# Designing a minibinder against a Rieske domain

The surface this binder covers is made of short strands, the loops around them and a little helix, with charged, polar and nonpolar side chains close together. It belongs to a Rieske domain-containing protein from Pseudonocardiaceae.

Target sequence: METTRWVATVPFADLARRRRLRVEVDGRPVALFLAGDRVVALDDVCIHKGRSLARGVLWQGRVVCPAHQWAFDPVTGRADGRDECQPVHDVRVVDGVIHVDALPRTQEEN

Starting minibinder, 69 residues: NRNERIHDLLKRRMERKMKEKGKSGSFILMIEGNRVFWEFLGMSESEKEEMTDDMFDIMDDVEAELEAQ

Modelled complex:
């Protein structure tokens, strides 16, 4: 049976200040970004060259990897102009704290 | 136009940062749609990593300024 596994991470205020943060979710690194007023979460290890996405930037609605400037849709994980997808995680803010579903979304193309 | 403004802001701020840090290389910047591409010339790999961190900080600042308009 599939379940969610919500893990409390960091205060929303920390992400609002930093705009991007790396957190540990069940021992795995996850990159958090603030896209407008939405918190988005992607696996931190970029599928292209394994660089940290939290070391990148959110620019014009895309997460930009520090290696070769690959850009990902932060909602779907889809790499712009490519078929590859970075794993993404559901996120909720509860009482000012960001919670991340440790189980990445299983959809291949959403 | 907006992309010309963004290009000017990013290039000027990046070149100023390079001058402040004593880097003598070049910064090549291109904007296509909402995508930004850049290269550093005349720098070691460790210098490029350092300046990439600075470029991302500049991009964060510019993004925040554009959102405030």
């Amino acid at each position: 049976m599939e379940t969610t596994r919500w893990v409390a991470t960091v205060p929303f205020a920390d992400l609002a200040r930093r705009r991007r943060l790396r957190v540990e979710v069940d021992g795995r690194p996850v990159a958090l970004f603030l896209a407008g007023d939405r918190v988005v979460a992607l696996d931190d290890v970029c599928i292209h060259k394994g660089r940290s996405l939290a070391r990148g930037v959110l620019w014009q609605g895309r997460v930009v990897c520090p290696a070769h400037q690959w850009a990902f849709d932060p909602v779907t994980g889809r790499a712009d102009g490519r078929d590859e997808c970075q794993p993404v995680h559901d996120v909720r803010v509860v009482d000012g704290v960001i919670h991340v579903d440790a189980l990445p979304r299983t959809q291949e193309e959403n | 136009n907006r992309n010309e403004r963004i290009h000017d802001l990013l290039k000027r701020r990046m070149e100023r940062k390079m001058k402040e840090k004593g880097k003598s290389g070049s910064f090549i910047l291109m904007i296509e749609g909402n995508r930004v591409f850049w290269e550093f010339l005349g720098m070691s790999e460790s210098e490029k990593e350092e300046m990439t961190d600075d470029m991302f900080d500049i991009m964060d600042d510019v993004e925040a300024e554009l959102e405030a308009q």

All the structures and outcomes here are computed, and none has been tested in the lab. Each mutant carries one swap and is compared with the parent, meaning the best design so far. The first parent is the starting design, which the prediction cannot place on the target with confidence.

## M to Y at position 59

This mutant comes out behind in the prediction. The swap replaces a flexible, nonpolar side chain in the binder's second helix with a rigid ring carrying a hydroxyl. Neither version docks reliably, so there are no contacts to explain the drop.

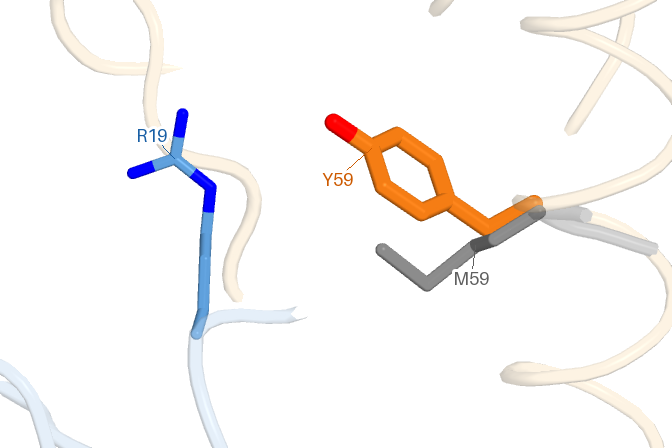
M to Y at binder position 59 near target R19, with the old binder laid onto the new pose, the old side chain in gray, the new one in orange and target residues in blue. Dashes in these pictures mark polar contacts in a single prediction; the text counts only contacts that most of the models share.

## L to S at position 10

With serine here in its first helix, the design is expected to be a weaker binder. Serine offers less nonpolar surface than leucine and is a poorer helix former. Either could matter, but the placement remains too uncertain to tell.

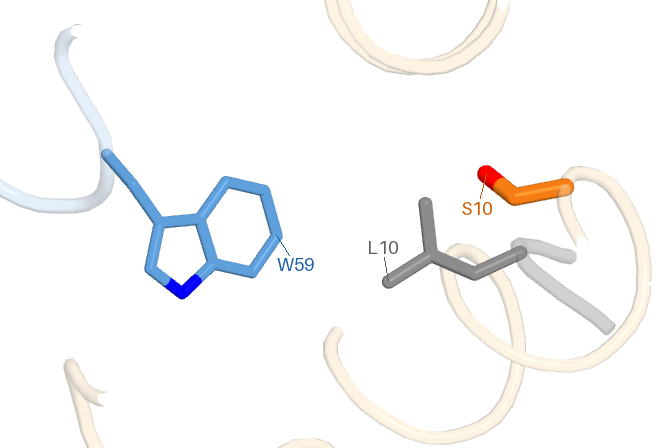
L to S at binder position 10, shown with target W59.

## E to F at position 63

The prediction puts this mutant behind the parent. An acid on the binder's second helix becomes a large hydrophobic ring. With no dependable pose before or after, the loss cannot be traced to an interaction.

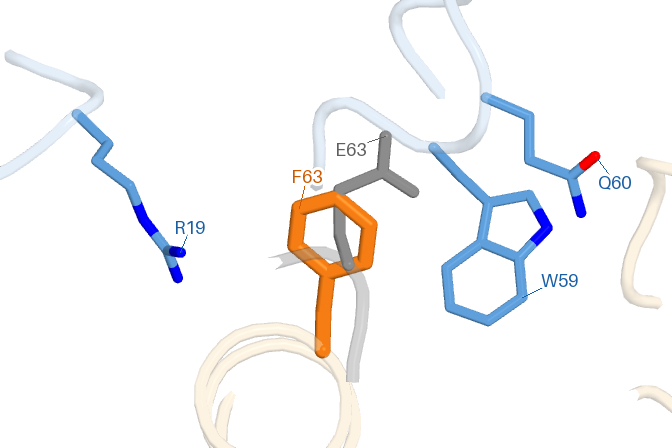
E to F at binder position 63, shown with target R19, W59 and Q60.

## D to H at position 60

The predicted result is about level with the parent. Histidine removes a negative charge from the second helix, but the binder still has no settled position, so this says little about what the charge could do at an interface.

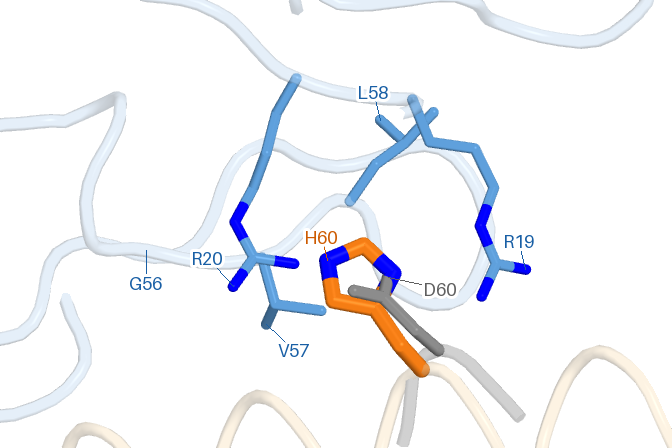
D to H at binder position 60, with target R19, R20 and G56 through L58.

## E to D at position 63

Shortening this acid leaves the prediction essentially unchanged. Aspartate keeps the charge that phenylalanine removes, which may be why it is tolerated, though docking is still uncertain.

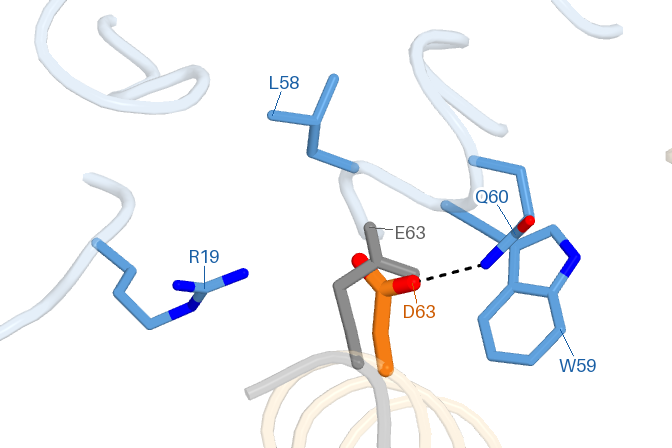
E to D at binder position 63, with target R19 and L58 through Q60.

## M to E at position 59

A weaker binder is expected from this swap, and again no reliable pose emerges. Tyrosine and glutamate both add a polar group in place of methionine, so the position may prefer a purely nonpolar side chain.

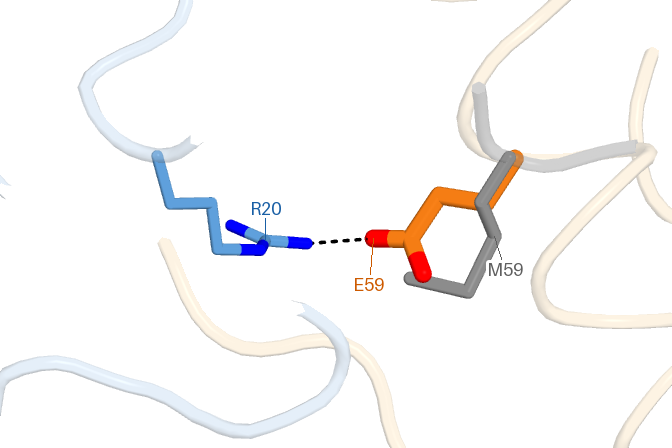
M to E at binder position 59 near target R20, with the old binder laid onto the new pose.

## V to I at position 36

This mutant comes out roughly even with the parent. Valine and isoleucine are both nonpolar, beta-branched and well suited to the binder's second strand. The placement stays unresolved, and the starting design remains the parent.

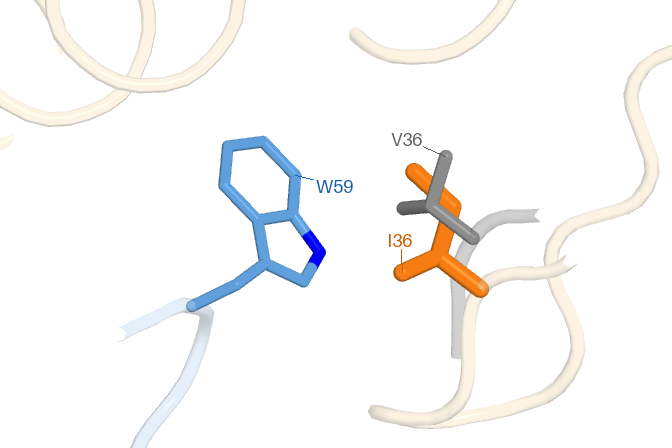
V to I at binder position 36, shown with target W59.

## W to M at position 38

This mutant comes out far ahead in the prediction and becomes the new parent. Where the tryptophan version has no trustworthy pose, the binder now settles onto the target. M38, in its second strand, rests against target Q69 and hydrogen bonds to that residue through its own backbone.

Tryptophan has the same backbone groups, so the advantage probably lies in side-chain shape. A slim, flexible methionine may let the strand approach the target, or fit the binder's own fold better, than a bulky double ring does.

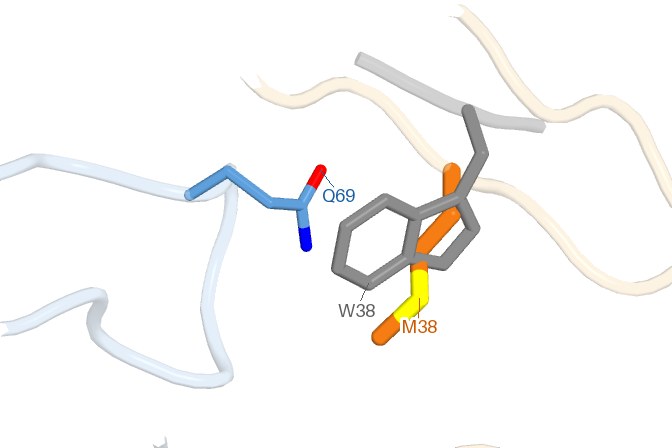
W to M at binder position 38, shown with target Q69.

## F to Y at position 56

Adding a hydroxyl to this ring gives a design that is expected to bind more weakly. In the parent, F56 reaches from the second helix onto a largely nonpolar target patch of G56, V57, V64, C65 and P66. Tyrosine keeps target G56, V57 and P66 but leaves V64 and C65. A plausible reading is that the patch has little to offer a polar group.

Around target W59, binder L10 loses contact and the backbone hydrogen bond passes from binder G33 to N34, which also leaves target R62.

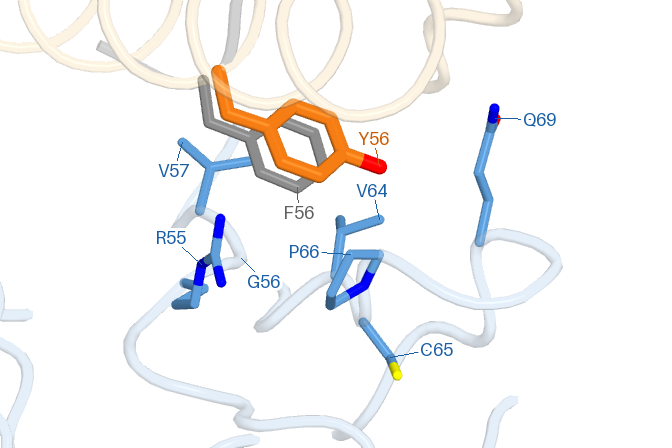
F to Y at binder position 56, with target residues including G56, V57, V64, C65 and P66.

## V to I at position 36

Made on the parent carrying M38, this swap again makes no real difference to the prediction. Either side chain lies against target W59, so there seems to be room for an extra carbon but no reward for it. The backbone hydrogen bond from binder M38 to target Q69 disappears without an evident penalty. Valine stays.

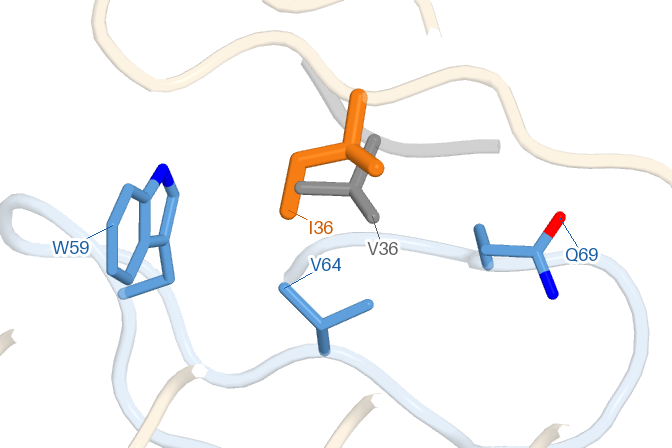
V to I at binder position 36, with target W59, V64 and Q69.

## D to Y at position 53

The result is expected to be a much stronger binder, and it takes over as parent with both M38 and Y53. The original aspartate, on the second helix, forms a salt bridge with target R55. Tyrosine gives that up, lying against target R55 and P66 and hydrogen bonding to target R51. Binder E49 also gains packing and a salt bridge with R51.

An exposed salt bridge competes with water and is often worth less than it looks. A ring can cover the flat faces of arginine and proline while its hydroxyl remains free to hydrogen bond, which probably suits this spot better.

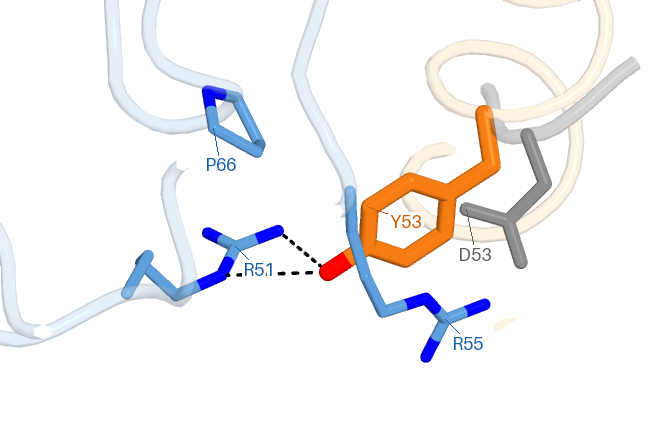
D to Y at binder position 53, with target R51, R55 and P66.

## F to Q at position 56

Here the mutant falls far behind in the prediction. Glutamine abandons most of the patch under the phenylalanine, touching target R19, V57 and L58 and hydrogen bonding to the L58 backbone.

The whole binder shifts. Its M38 leaves target Q69 and its E49 stops packing against target R51. New contacts, including a salt bridge from binder E45 to target R55, do not compensate. This suggests that a nonpolar side chain at position 56 helps hold the pose together.

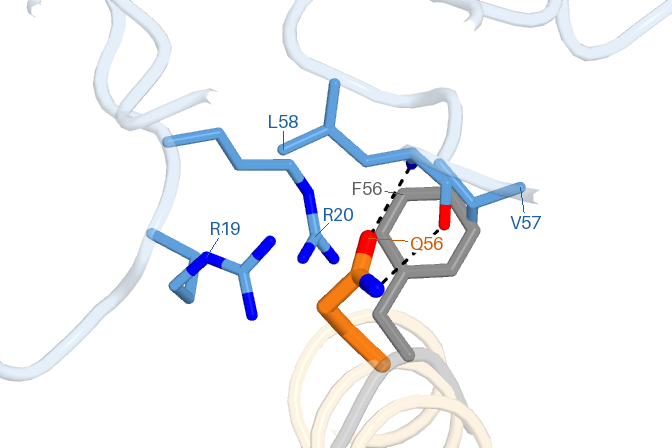
F to Q at binder position 56, with target R19, R20, V57 and L58 and the old binder laid onto the new pose.

## D to H at position 60

On the current parent, this swap is expected to make a much weaker binder. Binder D60 forms salt bridges with target R19 and R20. Histidine still touches those arginines and adds a hydrogen bond to the backbone of target R18, but being mostly neutral, it cannot replace the charge pairing. Binder Y53, V62 and E63 also lose contacts, while binder D57 gains a salt bridge with target R55.

The same swap is neutral on the starting design, presumably because that design has no settled interface to disrupt.

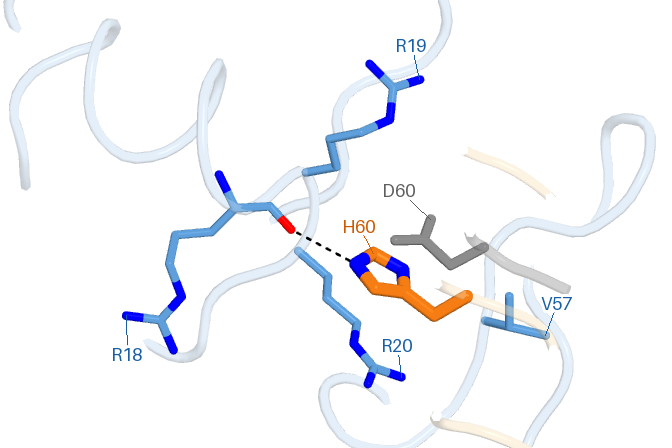
D to H at binder position 60, with target R18, R19, R20 and V57.

## T to Q at position 52

The glutamine mutant comes out behind the parent. Threonine, in the binder's second helix, only grazes target P66, whereas glutamine lies against it and hydrogen bonds to its backbone. The contacts look better, so they do not explain this result. An added hydrogen bond is no guarantee of a better prediction.

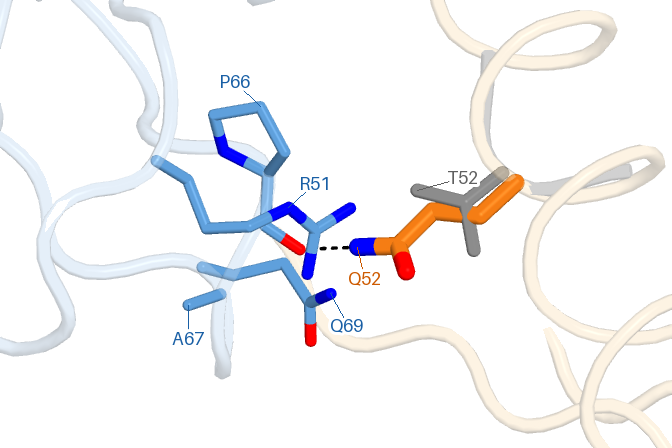
T to Q at binder position 52, with target R51, P66, A67 and Q69.

## S to K at position 24

Predicted binding hardly moves. This binder loop position makes no lasting contact with the target as either serine or lysine, so the added charge probably just faces solvent. The parent is kept.

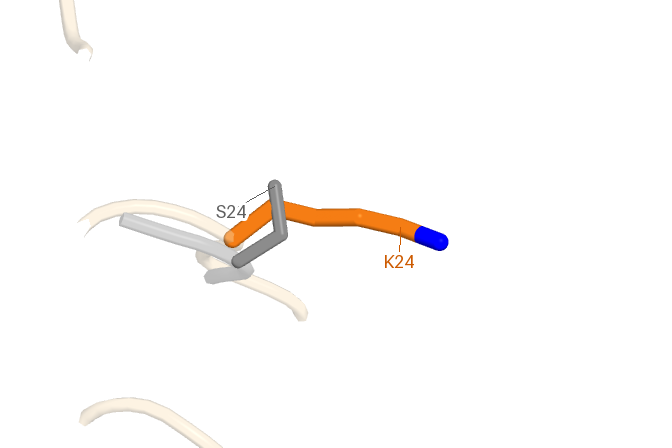
S to K at binder position 24, with no target residue near enough to be drawn.

## E to M at position 63

Methionine here is expected to weaken binding. Binder E63 lies against target W59 and hydrogen bonds to target Q60, including its backbone. Methionine preserves the W59 contact but has no comparable polar tip, and the bonds to Q60 vanish, which is the likely cost. Binder I31 picks up contact with target W59 while binder V62 loses it.

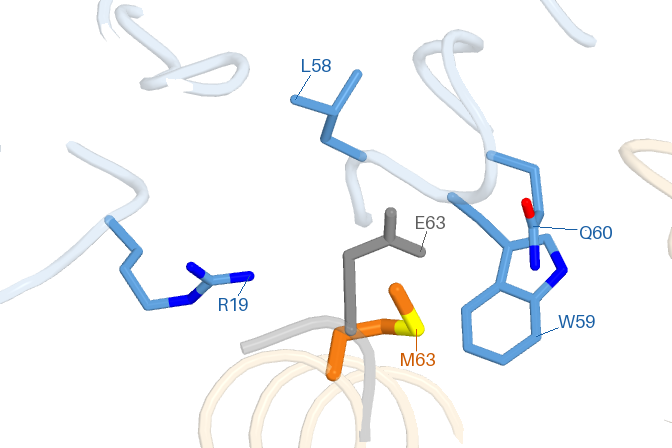
E to M at binder position 63, with target R19 and L58 through Q60.

## G to T at position 33

This swap leaves the mutant far behind in the prediction. G33, in a binder loop, makes a backbone hydrogen bond to target W59, while threonine has no consistent contact with the target. Binder N34 also comes away from target Q60, and binder E49 no longer packs against target R51.

Glycine can adopt backbone angles that are difficult for a beta-branched residue. The loop may need that freedom, or simply the lack of a side chain, to reach the target.

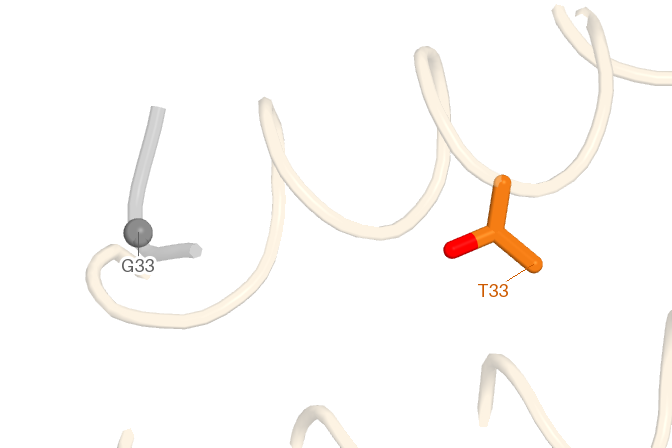
G to T at binder position 33, with the old binder laid onto the new pose and no target residue close enough to appear.

## F to I at position 56

Isoleucine comes out about level with phenylalanine, so the parent stands. It covers target G56, V57 and P66 without reaching V64 or C65. Binder D60 gains contact with target V57, while the hydrogen bonds from binder M38 and Y53 drop out, as does the packing of binder E49 on target R51.

Tyrosine touches the same reduced patch, yet falls behind its own parent. Taken with glutamine, this suggests that staying nonpolar matters more here than being aromatic or covering the entire patch.

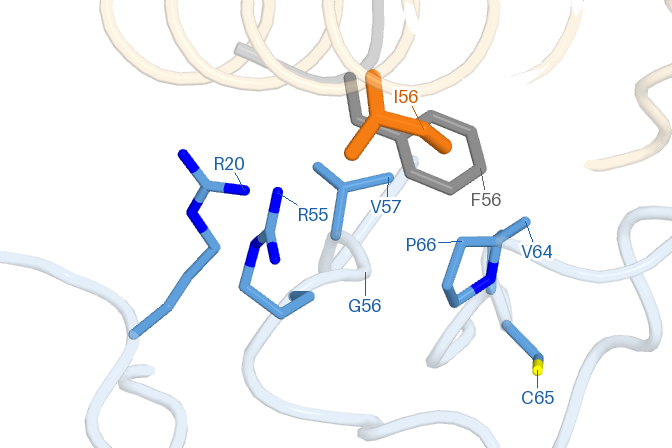
F to I at binder position 56, with target residues including G56, V57, V64, C65 and P66.

## E to W at position 63

The prediction points to a much weaker binder. Tryptophan lies against target W59 and Q60 but loses the glutamate's hydrogen bonds to Q60. Binder G33 gains a backbone hydrogen bond to that residue, while binder V62 leaves target W59 and binder Y53 loses its hydrogen bond to target R51.

Phenylalanine, methionine and tryptophan all fall behind at this position, and only aspartate holds level, albeit on the undocked starting design. The acidic tip seems to be worth more than extra hydrophobic surface.

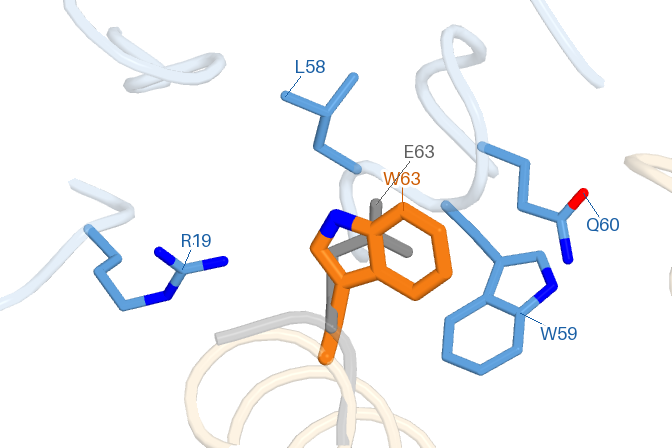
E to W at binder position 63, with target R19 and L58 through Q60.

## The best design and what this target wants

The best design carries two swaps, W to M at position 38 and D to Y at position 53. It comes out far ahead of the start in the prediction, with a confidently modelled interface.

Final sequence: NRNERIHDLLKRRMERKMKEKGKSGSFILMIEGNRVFMEFLGMSESEKEEMTYDMFDIMDDVEAELEAQ

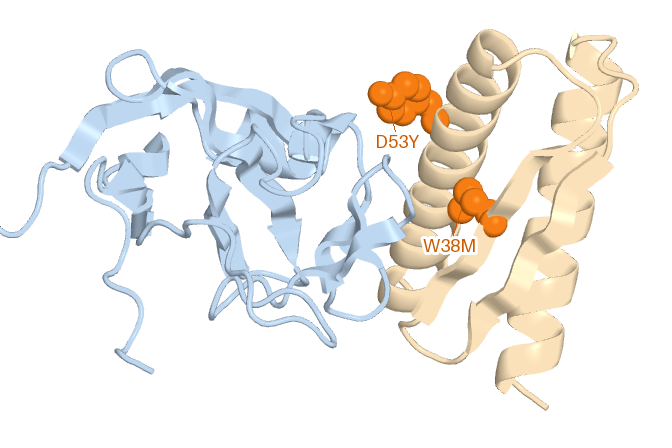
The whole final complex, with the target in pale blue, the binder in pale orange and the side chains that differ from the start as orange spheres.

The predictions favor nonpolar cover in two places. Target W59 is surrounded by binder I6, L10, V36, M59 and V62, with isoleucine equally acceptable at position 36. The target patch around V57 and P66 takes a hydrophobic side chain at binder position 56, either phenylalanine or isoleucine.

The target's arginines call for different partners. Its R19 and R20 pair with binder acids D57, D60 and E67, of which only D60 is tested by a swap. At target R55 and P66, the predictions prefer tyrosine to aspartate at binder position 53, with binder E49 pairing with nearby target R51.

Elsewhere they favor slim methionine at binder position 38 against target Q69, glycine at binder position 33 so the loop backbone can meet target W59, and an acid at binder position 63 to hydrogen bond with target Q60.

The swaps to avoid, by these predictions, are polar groups at binder position 56, loss of the charge at 60, hydrophobic replacements at 63, tryptophan at 38, threonine at 33 and glutamine at 52. More tentatively, since they are tried only on the undocked design, polar replacements for binder L10 and M59 are also disfavored.